# A nanobody against a thioredoxin

Our target is a thioredoxin from Candidatus Berkelbacteria: MNENIELLDFYAEWCGPCQMMKPIIEELEKEIGDKVKITKVNVDENQNLASEYEVMSLPTFIIKKDKQIVDKISGEISKSELMKKLV

Our starting binder is this nanobody: EVQLVESGGGLVQAGGFLRLSCELRGSTLSGYSVAWFRQAPGKEREFVAGMASGTKYAEFVKGRFTISRDNAKSTVYLQMSSLKPEDTAIYFCARFRRNGYFTLPRAADYWGRGTQVTVSS

Backbone model:
Amino acid sequence: MNENIELLDFYAEWCGPCQMMKPIIEELEKEIGDKVKITKVNVDENQNLASEYEVMSLPTFIIKKDKQIVDKISGEISKSELMKKLV
Amino acid sequence: EVQLVESGGGLVQAGGFLRLSCELRGSTLSGYSVAWFRQAPGKEREFVAGMASGTKYAEFVKGRFTISRDNAKSTVYLQMSSLKPEDTAIYFCARFRRNGYFTLPRAADYWGRGTQVTVSS
Repeated sequence: MNENIELLDFYAEWCGPCQMMKPIIEELEKEIGDKVKITKVNVDENQNLASEYEVMSLPTFIIKKDKQIVDKISGEISKSELMKKLV
Repeated sequence: EVQLVESGGGLVQAGGFLRLSCELRGSTLSGYSVAWFRQAPGKEREFVAGMASGTKYAEFVKGRFTISRDNAKSTVYLQMSSLKPEDTAIYFCARFRRNGYFTLPRAADYWGRGTQVTVSS
């Protein structure tokens, strides 16, 4: 079957660009949430996890396939570009 | 070329207040995140307050300090009130790139040299 695909979305409440990405991530969840595990990580509540993935700016998107990191995207990204990396 | 210059520190009695300023020289402030950190003798540098599109304060600071900025003057402020002896430290301002994770010291682009705040009992 398909490989296990995860998207980690690192964000903070004080991050404006993160808020702009929120509706995009919600649309992705509705379209492909049954095929991609999307995990939203508030860095202020999960500082150890943010450190583990070396998150230095927000938003940061980590794409994992079969538990291996295959992409790390810093900053805003369009829905179509992000979709291409997930499917 | 980019410099951050802190000022406004000094000696103050407990319960008093100070306003710290951090002037950014050699660059505009607009589009950058900024934060204040502090370091007491023998302790690690710790986050105090930060500002990007929104603001964040350390738990120990809530209600007593206010961060603000004046982009036209390229200056960041920290208004400190109800000061306690535990607030004694060197206060540093830091600039982060746009969207920088400003509670993390390693993410800072530039640091000021710091200004001393001493709160006597």

The site takes in the target's loop residues E13, W14, V43, D44 and E54 through L58, along with G16, P17, Q47, A50 and S51 in helices. Numbering runs sequentially along each chain.

Every structure and every effect on binding here is computed, not measured. Each round makes one or more swaps in the reference, the best design so far. We begin with a nanobody that the model cannot place on the target with confidence.

## The CDR2 and CDR3 loops

Round 1 is G54->L, in the binder's CDR2, and predicted affinity holds about level. Leucine adds a hydrophobic side chain where there was none, but neither version has a reliable pose, so we have no contacts to compare. The reference stays.

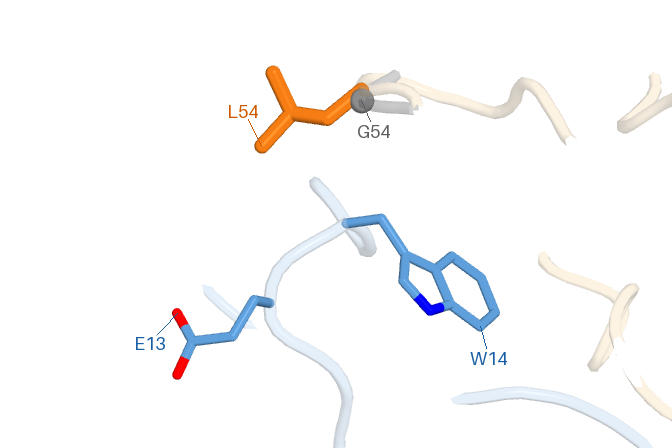
G54->L near the target's E13 and W14, with the old side chain in gray, the new one in orange and target residues in blue. Throughout, dashed lines are the polar contacts of just the one model drawn; some don't hold up in repeat predictions, and the text doesn't count them.

Round 2 moves to CDR3 with G100->S + Y101->G, and predicted affinity falls. The pair removes a flexible glycine at one position and an aromatic ring at the next. With the pose still uncertain, we cannot say which matters.

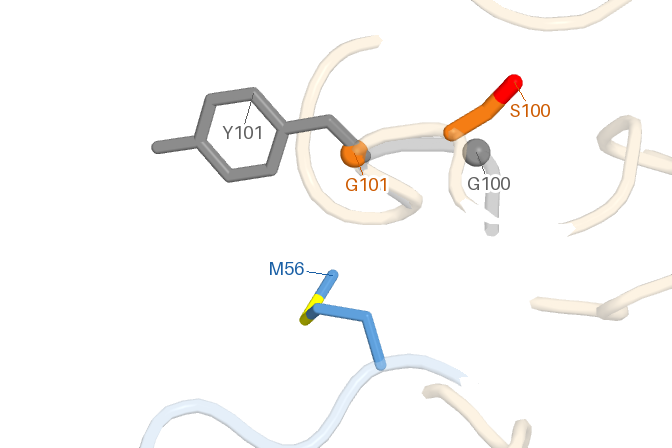
G100->S + Y101->G near the target's M56, with the old binder laid onto the new pose.

In round 3, G54->Y + A107->L lowers predicted affinity. Both swaps add bulk, one in CDR2 and one in CDR3, but no dependable pose emerges to explain the loss.

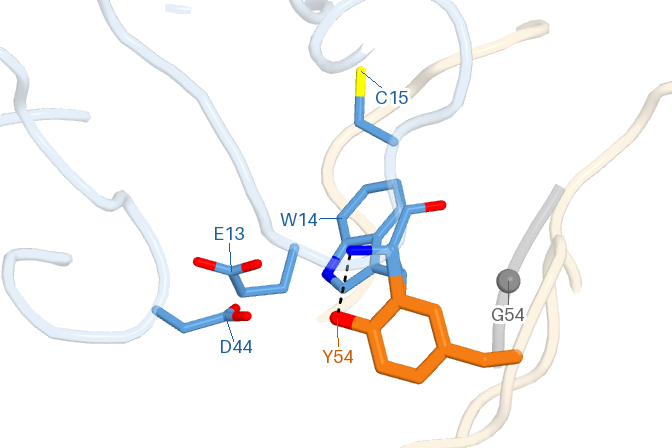
G54->Y with the target's E13, W14, C15 and D44.

Round 4 tries F102->S, and predicted affinity drops. A large hydrophobic side chain in CDR3 becomes small and polar. Perhaps this position needs nonpolar surface, though we still have no trustworthy contacts to check.

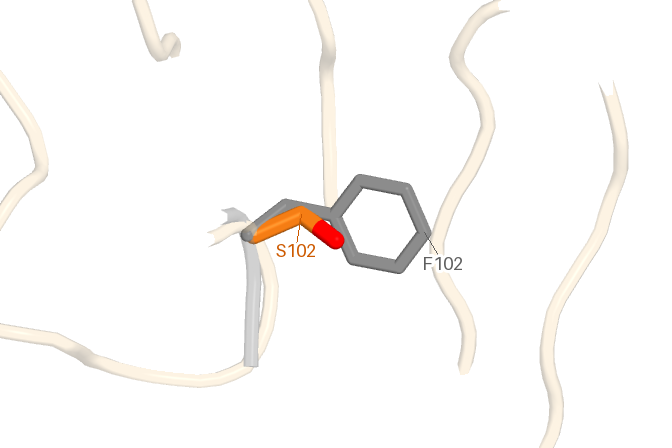
F102->S, with the old binder laid onto the new pose and no target residue close enough to draw.

With round 5, R98->K + F102->M, predicted affinity rises. The nanobody now settles into a confident pose, where M102 lies against the target's W14 and K98 makes no lasting contact. Methionine is hydrophobic and flexible, so it may fit the tryptophan ring more readily than rigid phenylalanine or polar serine. Still, the swaps come together, and K98 could be shaping the loop. Both go into the new reference.

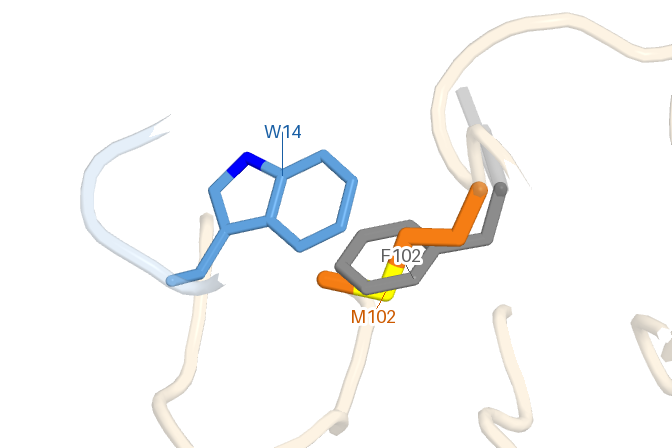
F102->M beside the target's W14.

## Around W14 and D44

Round 6 is K56->R + T103->G, and predicted affinity falls sharply. In the reference, the binder's K56 in CDR2 rests against the target's W14 and D44 and forms a salt bridge with the latter, while T103 in CDR3 only grazes D44. After the swaps, the pose is no longer reliable. Arginine keeps the positive charge, but its broad tip may fit poorly, or the new glycine may loosen CDR3.

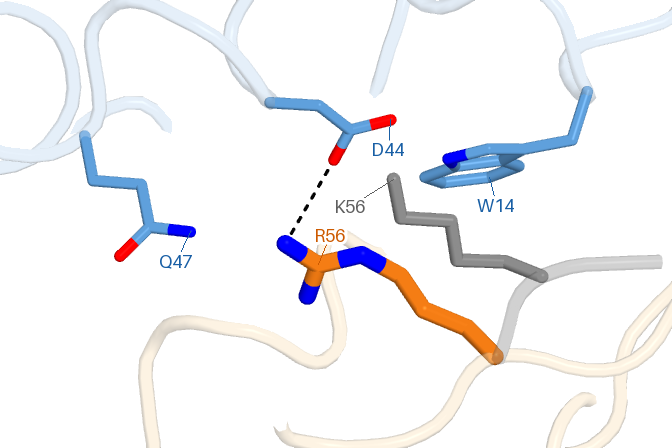
K56->R with the target's W14, D44 and Q47.

Round 7 brings G54->L + D109->E, and predicted affinity goes up. The binder's G54 already makes a backbone-to-backbone hydrogen bond with the target's W14. Leucine keeps that bond and adds hydrophobic packing on the same residue. Position 109, in CDR3, has no steady contact before or after.

It is tempting to credit the leucine, but alone it made no clear difference in round 1. It may need an established pose to be useful, or E109 may help indirectly. We carry both forward.

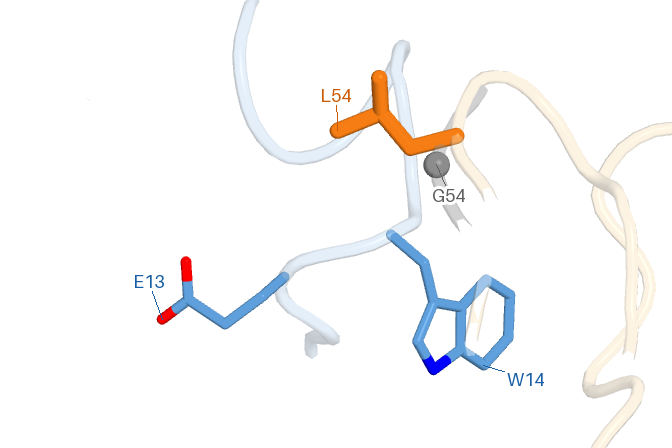
G54->L beside the target's E13 and W14.

In round 8, K56->V + N99->L sends predicted affinity steeply down. The binder's K56 had been packing on W14 and pairing with D44, while the backbone of N99, in CDR3, was hydrogen-bonded to that of the target's L58. The variant has no confident placement. Valine cannot make the salt bridge, which is a plausible cause, but the leucine may share the blame.

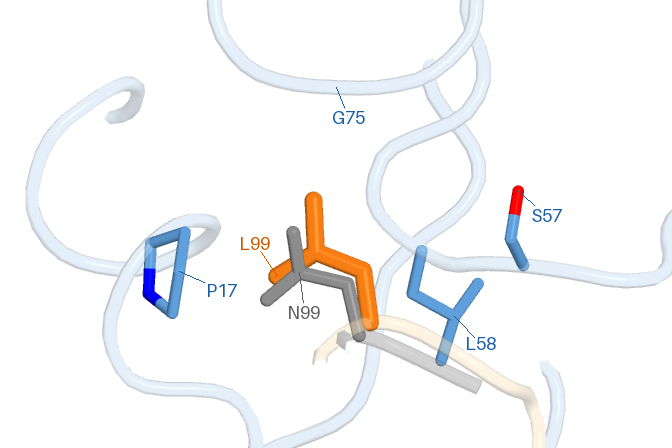
N99->L with the target's P17, S57, L58 and G75.

For round 9, T103->G + R106->G, predicted affinity falls. In this reference, T103 packs on the target's W14 and hydrogen-bonds to D44, a job suited to threonine's methyl and hydroxyl groups. R106, further along CDR3, hydrogen-bonds to the target's S51 and leans on M56. Of all this, the glycines keep only a faint touch between position 106 and M56.

The change also spreads. The binder's Y101 loses its packing on A50, V55 and M56, although K56 picks up packing on D44. The two lost side chains may have been helping to hold the loop in place.

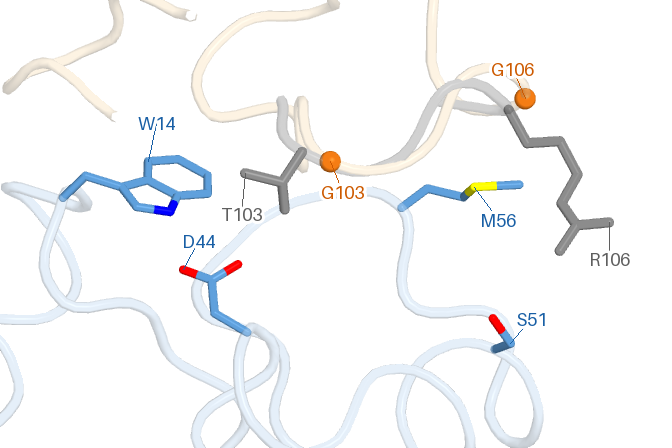
T103->G + R106->G with the target's W14, D44, S51 and M56.

Round 10 is N99->G alone, and predicted affinity declines. The hydrogen bond to the target's L58 survives, since it uses only backbone atoms. The losses are elsewhere: the binder's Y101 comes off A50, and its A107 comes off M56. We can infer that asparagine supports a loop shape that glycine holds less well.

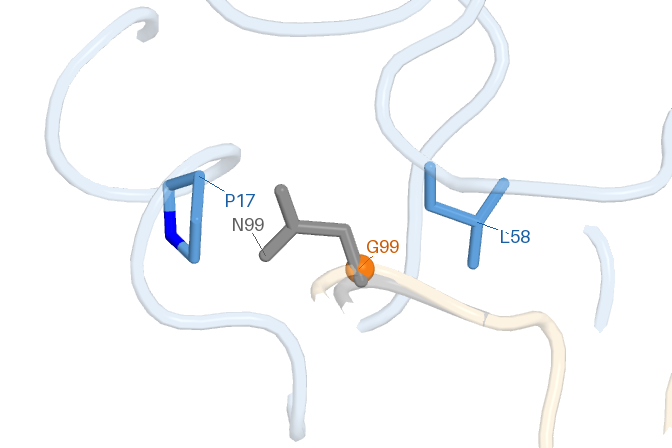
N99->G near the target's P17 and L58.

Round 11 combines L54->G + T103->G, and the fall in predicted affinity is large. Both of these binder side chains packed on W14, and T103 also bonded to D44. Without them, the model cannot settle on a pose. Notice that a pose survives with G54 in round 5 and with G103 in round 9, but not here or in round 6, where both are glycine. They may back each other up around W14, though those designs differ in other ways too.

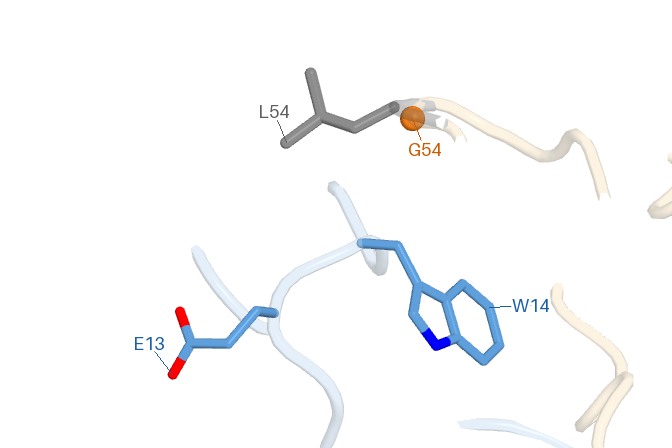
L54->G beside the target's E13 and W14.

## The M56 loop and the wider site

In round 12, L104->A, predicted affinity rises substantially. This CDR3 leucine only brushed the target's V55 and M56, and alanine makes no steady contact at all, so we look to its neighbors. The binder's R97 now packs on M56. R106 gives up its own packing on M56, settles against S51 and gains a hydrogen bond to the backbone of A50.

The likely reading is that leucine's bulk contributed little and kept the surrounding residues from seating well. This design becomes the reference.

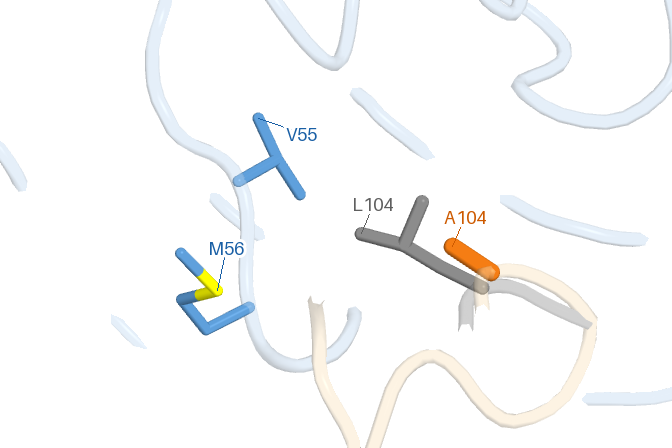
L104->A near the target's V55 and M56.

Round 13, A58->S, leaves predicted affinity essentially unchanged. The binder's position 58, in CDR2, has no lasting contact with the target as either residue, so the added hydroxyl apparently finds nothing there to bond with. We keep the alanine.

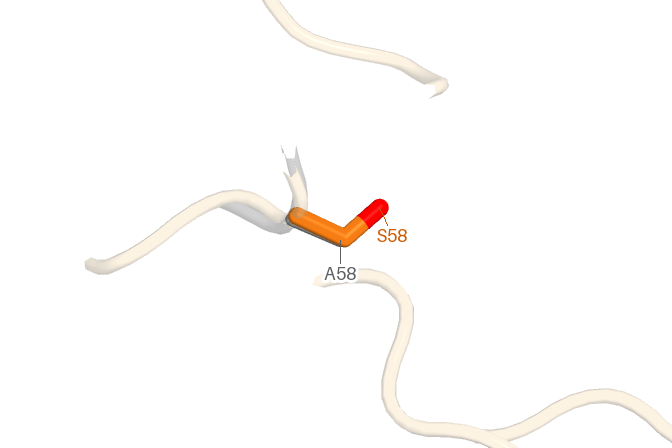
A58->S, with no target residue close enough to draw.

Round 14 makes the single swap K56->I, and predicted affinity plunges. The binder's lysine was doing two jobs, laying its chain along the target's W14 and offering its charge to D44. Isoleucine is hydrophobic but shorter, branched and uncharged, and the confident pose disappears. This time the loss belongs to position 56 alone. It suggests that lysine's reach and charge matter, and it fits the earlier results with valine and arginine, though each of those had a companion swap.

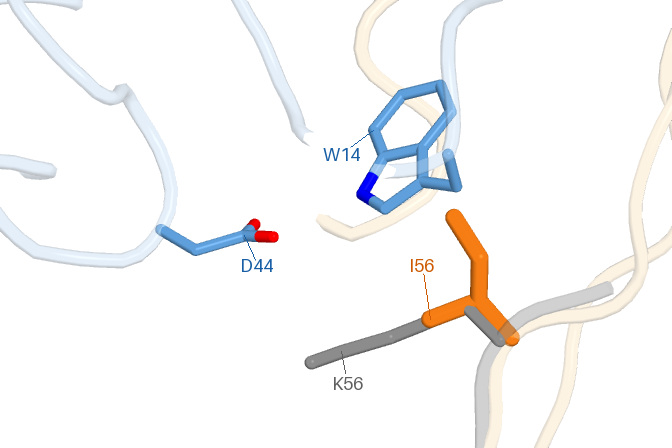
K56->I with the target's W14 and D44, the variant laid onto the earlier design's pose.

With G100->R + R106->G in round 15, predicted affinity again falls heavily. The binder's G100 sat in light contact with the target's W14, M56 and S57. R106 packed on S51 and hydrogen-bonded to the backbone of A50 and V55. No reliable pose remains. Arginine may be too large for the space at 100, and glycine at 106 removes a long hydrogen-bond donor, but we cannot separate the effects.

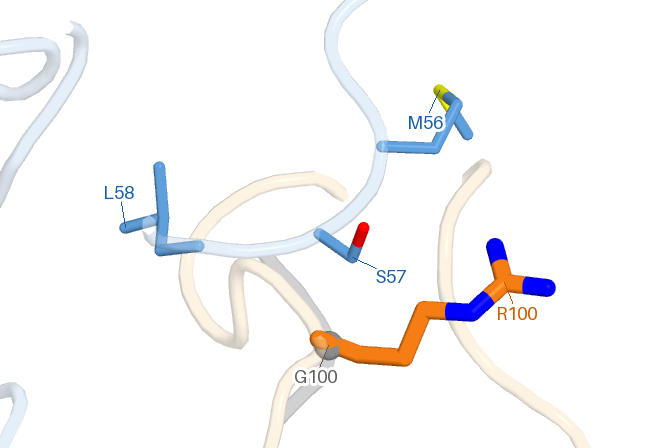
G100->R with the target's M56, S57 and L58.

Round 16 is L54->M + Y101->D, and predicted affinity drops a long way. The binder's L54 had its packing and backbone bond with W14. Y101 nestled among the target's W14, V43, A50, V55, M56 and L58, hydrogen-bonding to the backbone of V43 and pairing its own backbone with that of M56. The variant cannot be placed confidently.

Leucine to methionine is a mild change, whereas aspartate would put a short, charged side chain in a mostly hydrophobic pocket. That makes Y101->D the likelier cause, although it is never tested alone.

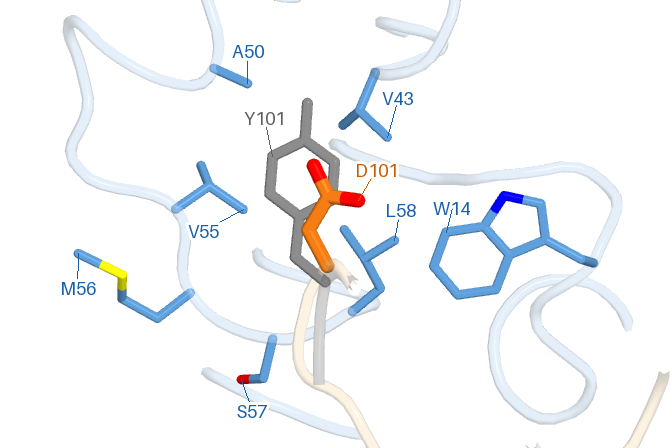
L54->M + Y101->D in a close-up of position 101 with the target's W14, V43, A50, V55, M56, S57 and L58, the variant laid onto the earlier design's pose.

## The interface as a whole

The best design is the one from round 12, carrying G54->L + R98->K + F102->M + L104->A + D109->E. Its predicted affinity is far above that of the start, and its modelled interface is moderately confident.

Here is its sequence: EVQLVESGGGLVQAGGFLRLSCELRGSTLSGYSVAWFRQAPGKEREFVAGMASLTKYAEFVKGRFTISRDNAKSTVYLQMSSLKPEDTAIYFCARFRKNGYMTAPRAAEYWGRGTQVTVSS

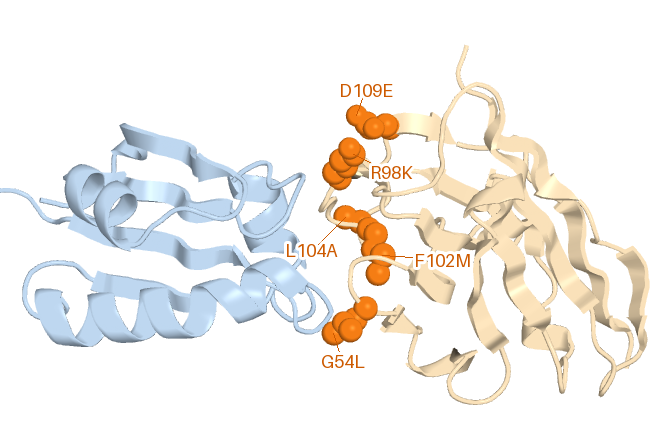
The whole final complex, with the target in pale blue, the binder in pale orange and the side chains that differ from the start as orange spheres.

So what does this target want? The predictions favor a binder that surrounds the target's W14 with nonpolar surface, here from A52, L54, M102, T103, the chain of K56 and the ring of Y101. They favor lysine at binder position 56 to pair with the target's D44, with a threonine hydroxyl from 103 alongside. Tyrosine at 101 suits the neighboring hydrophobic pocket, where it can also reach the backbone of V43.

Along the rest of the site, the modelled binder makes backbone-to-backbone bonds with the target's W14, M56 and L58, while its S53 bonds to the backbone of G16. The favored CDR3 has asparagine at 99, arginine at 106 to reach the backbone of A50 and V55, and a small alanine at 104, with R97 and A107 resting on the target's M56.

The predictions argue most clearly against isoleucine at binder position 56, glycine at 99 and the bulk of leucine at 104. On the weaker evidence of paired swaps, they also favor keeping glycine at 100, keeping charge out of 101, and not stripping the side chains from 103 and 106.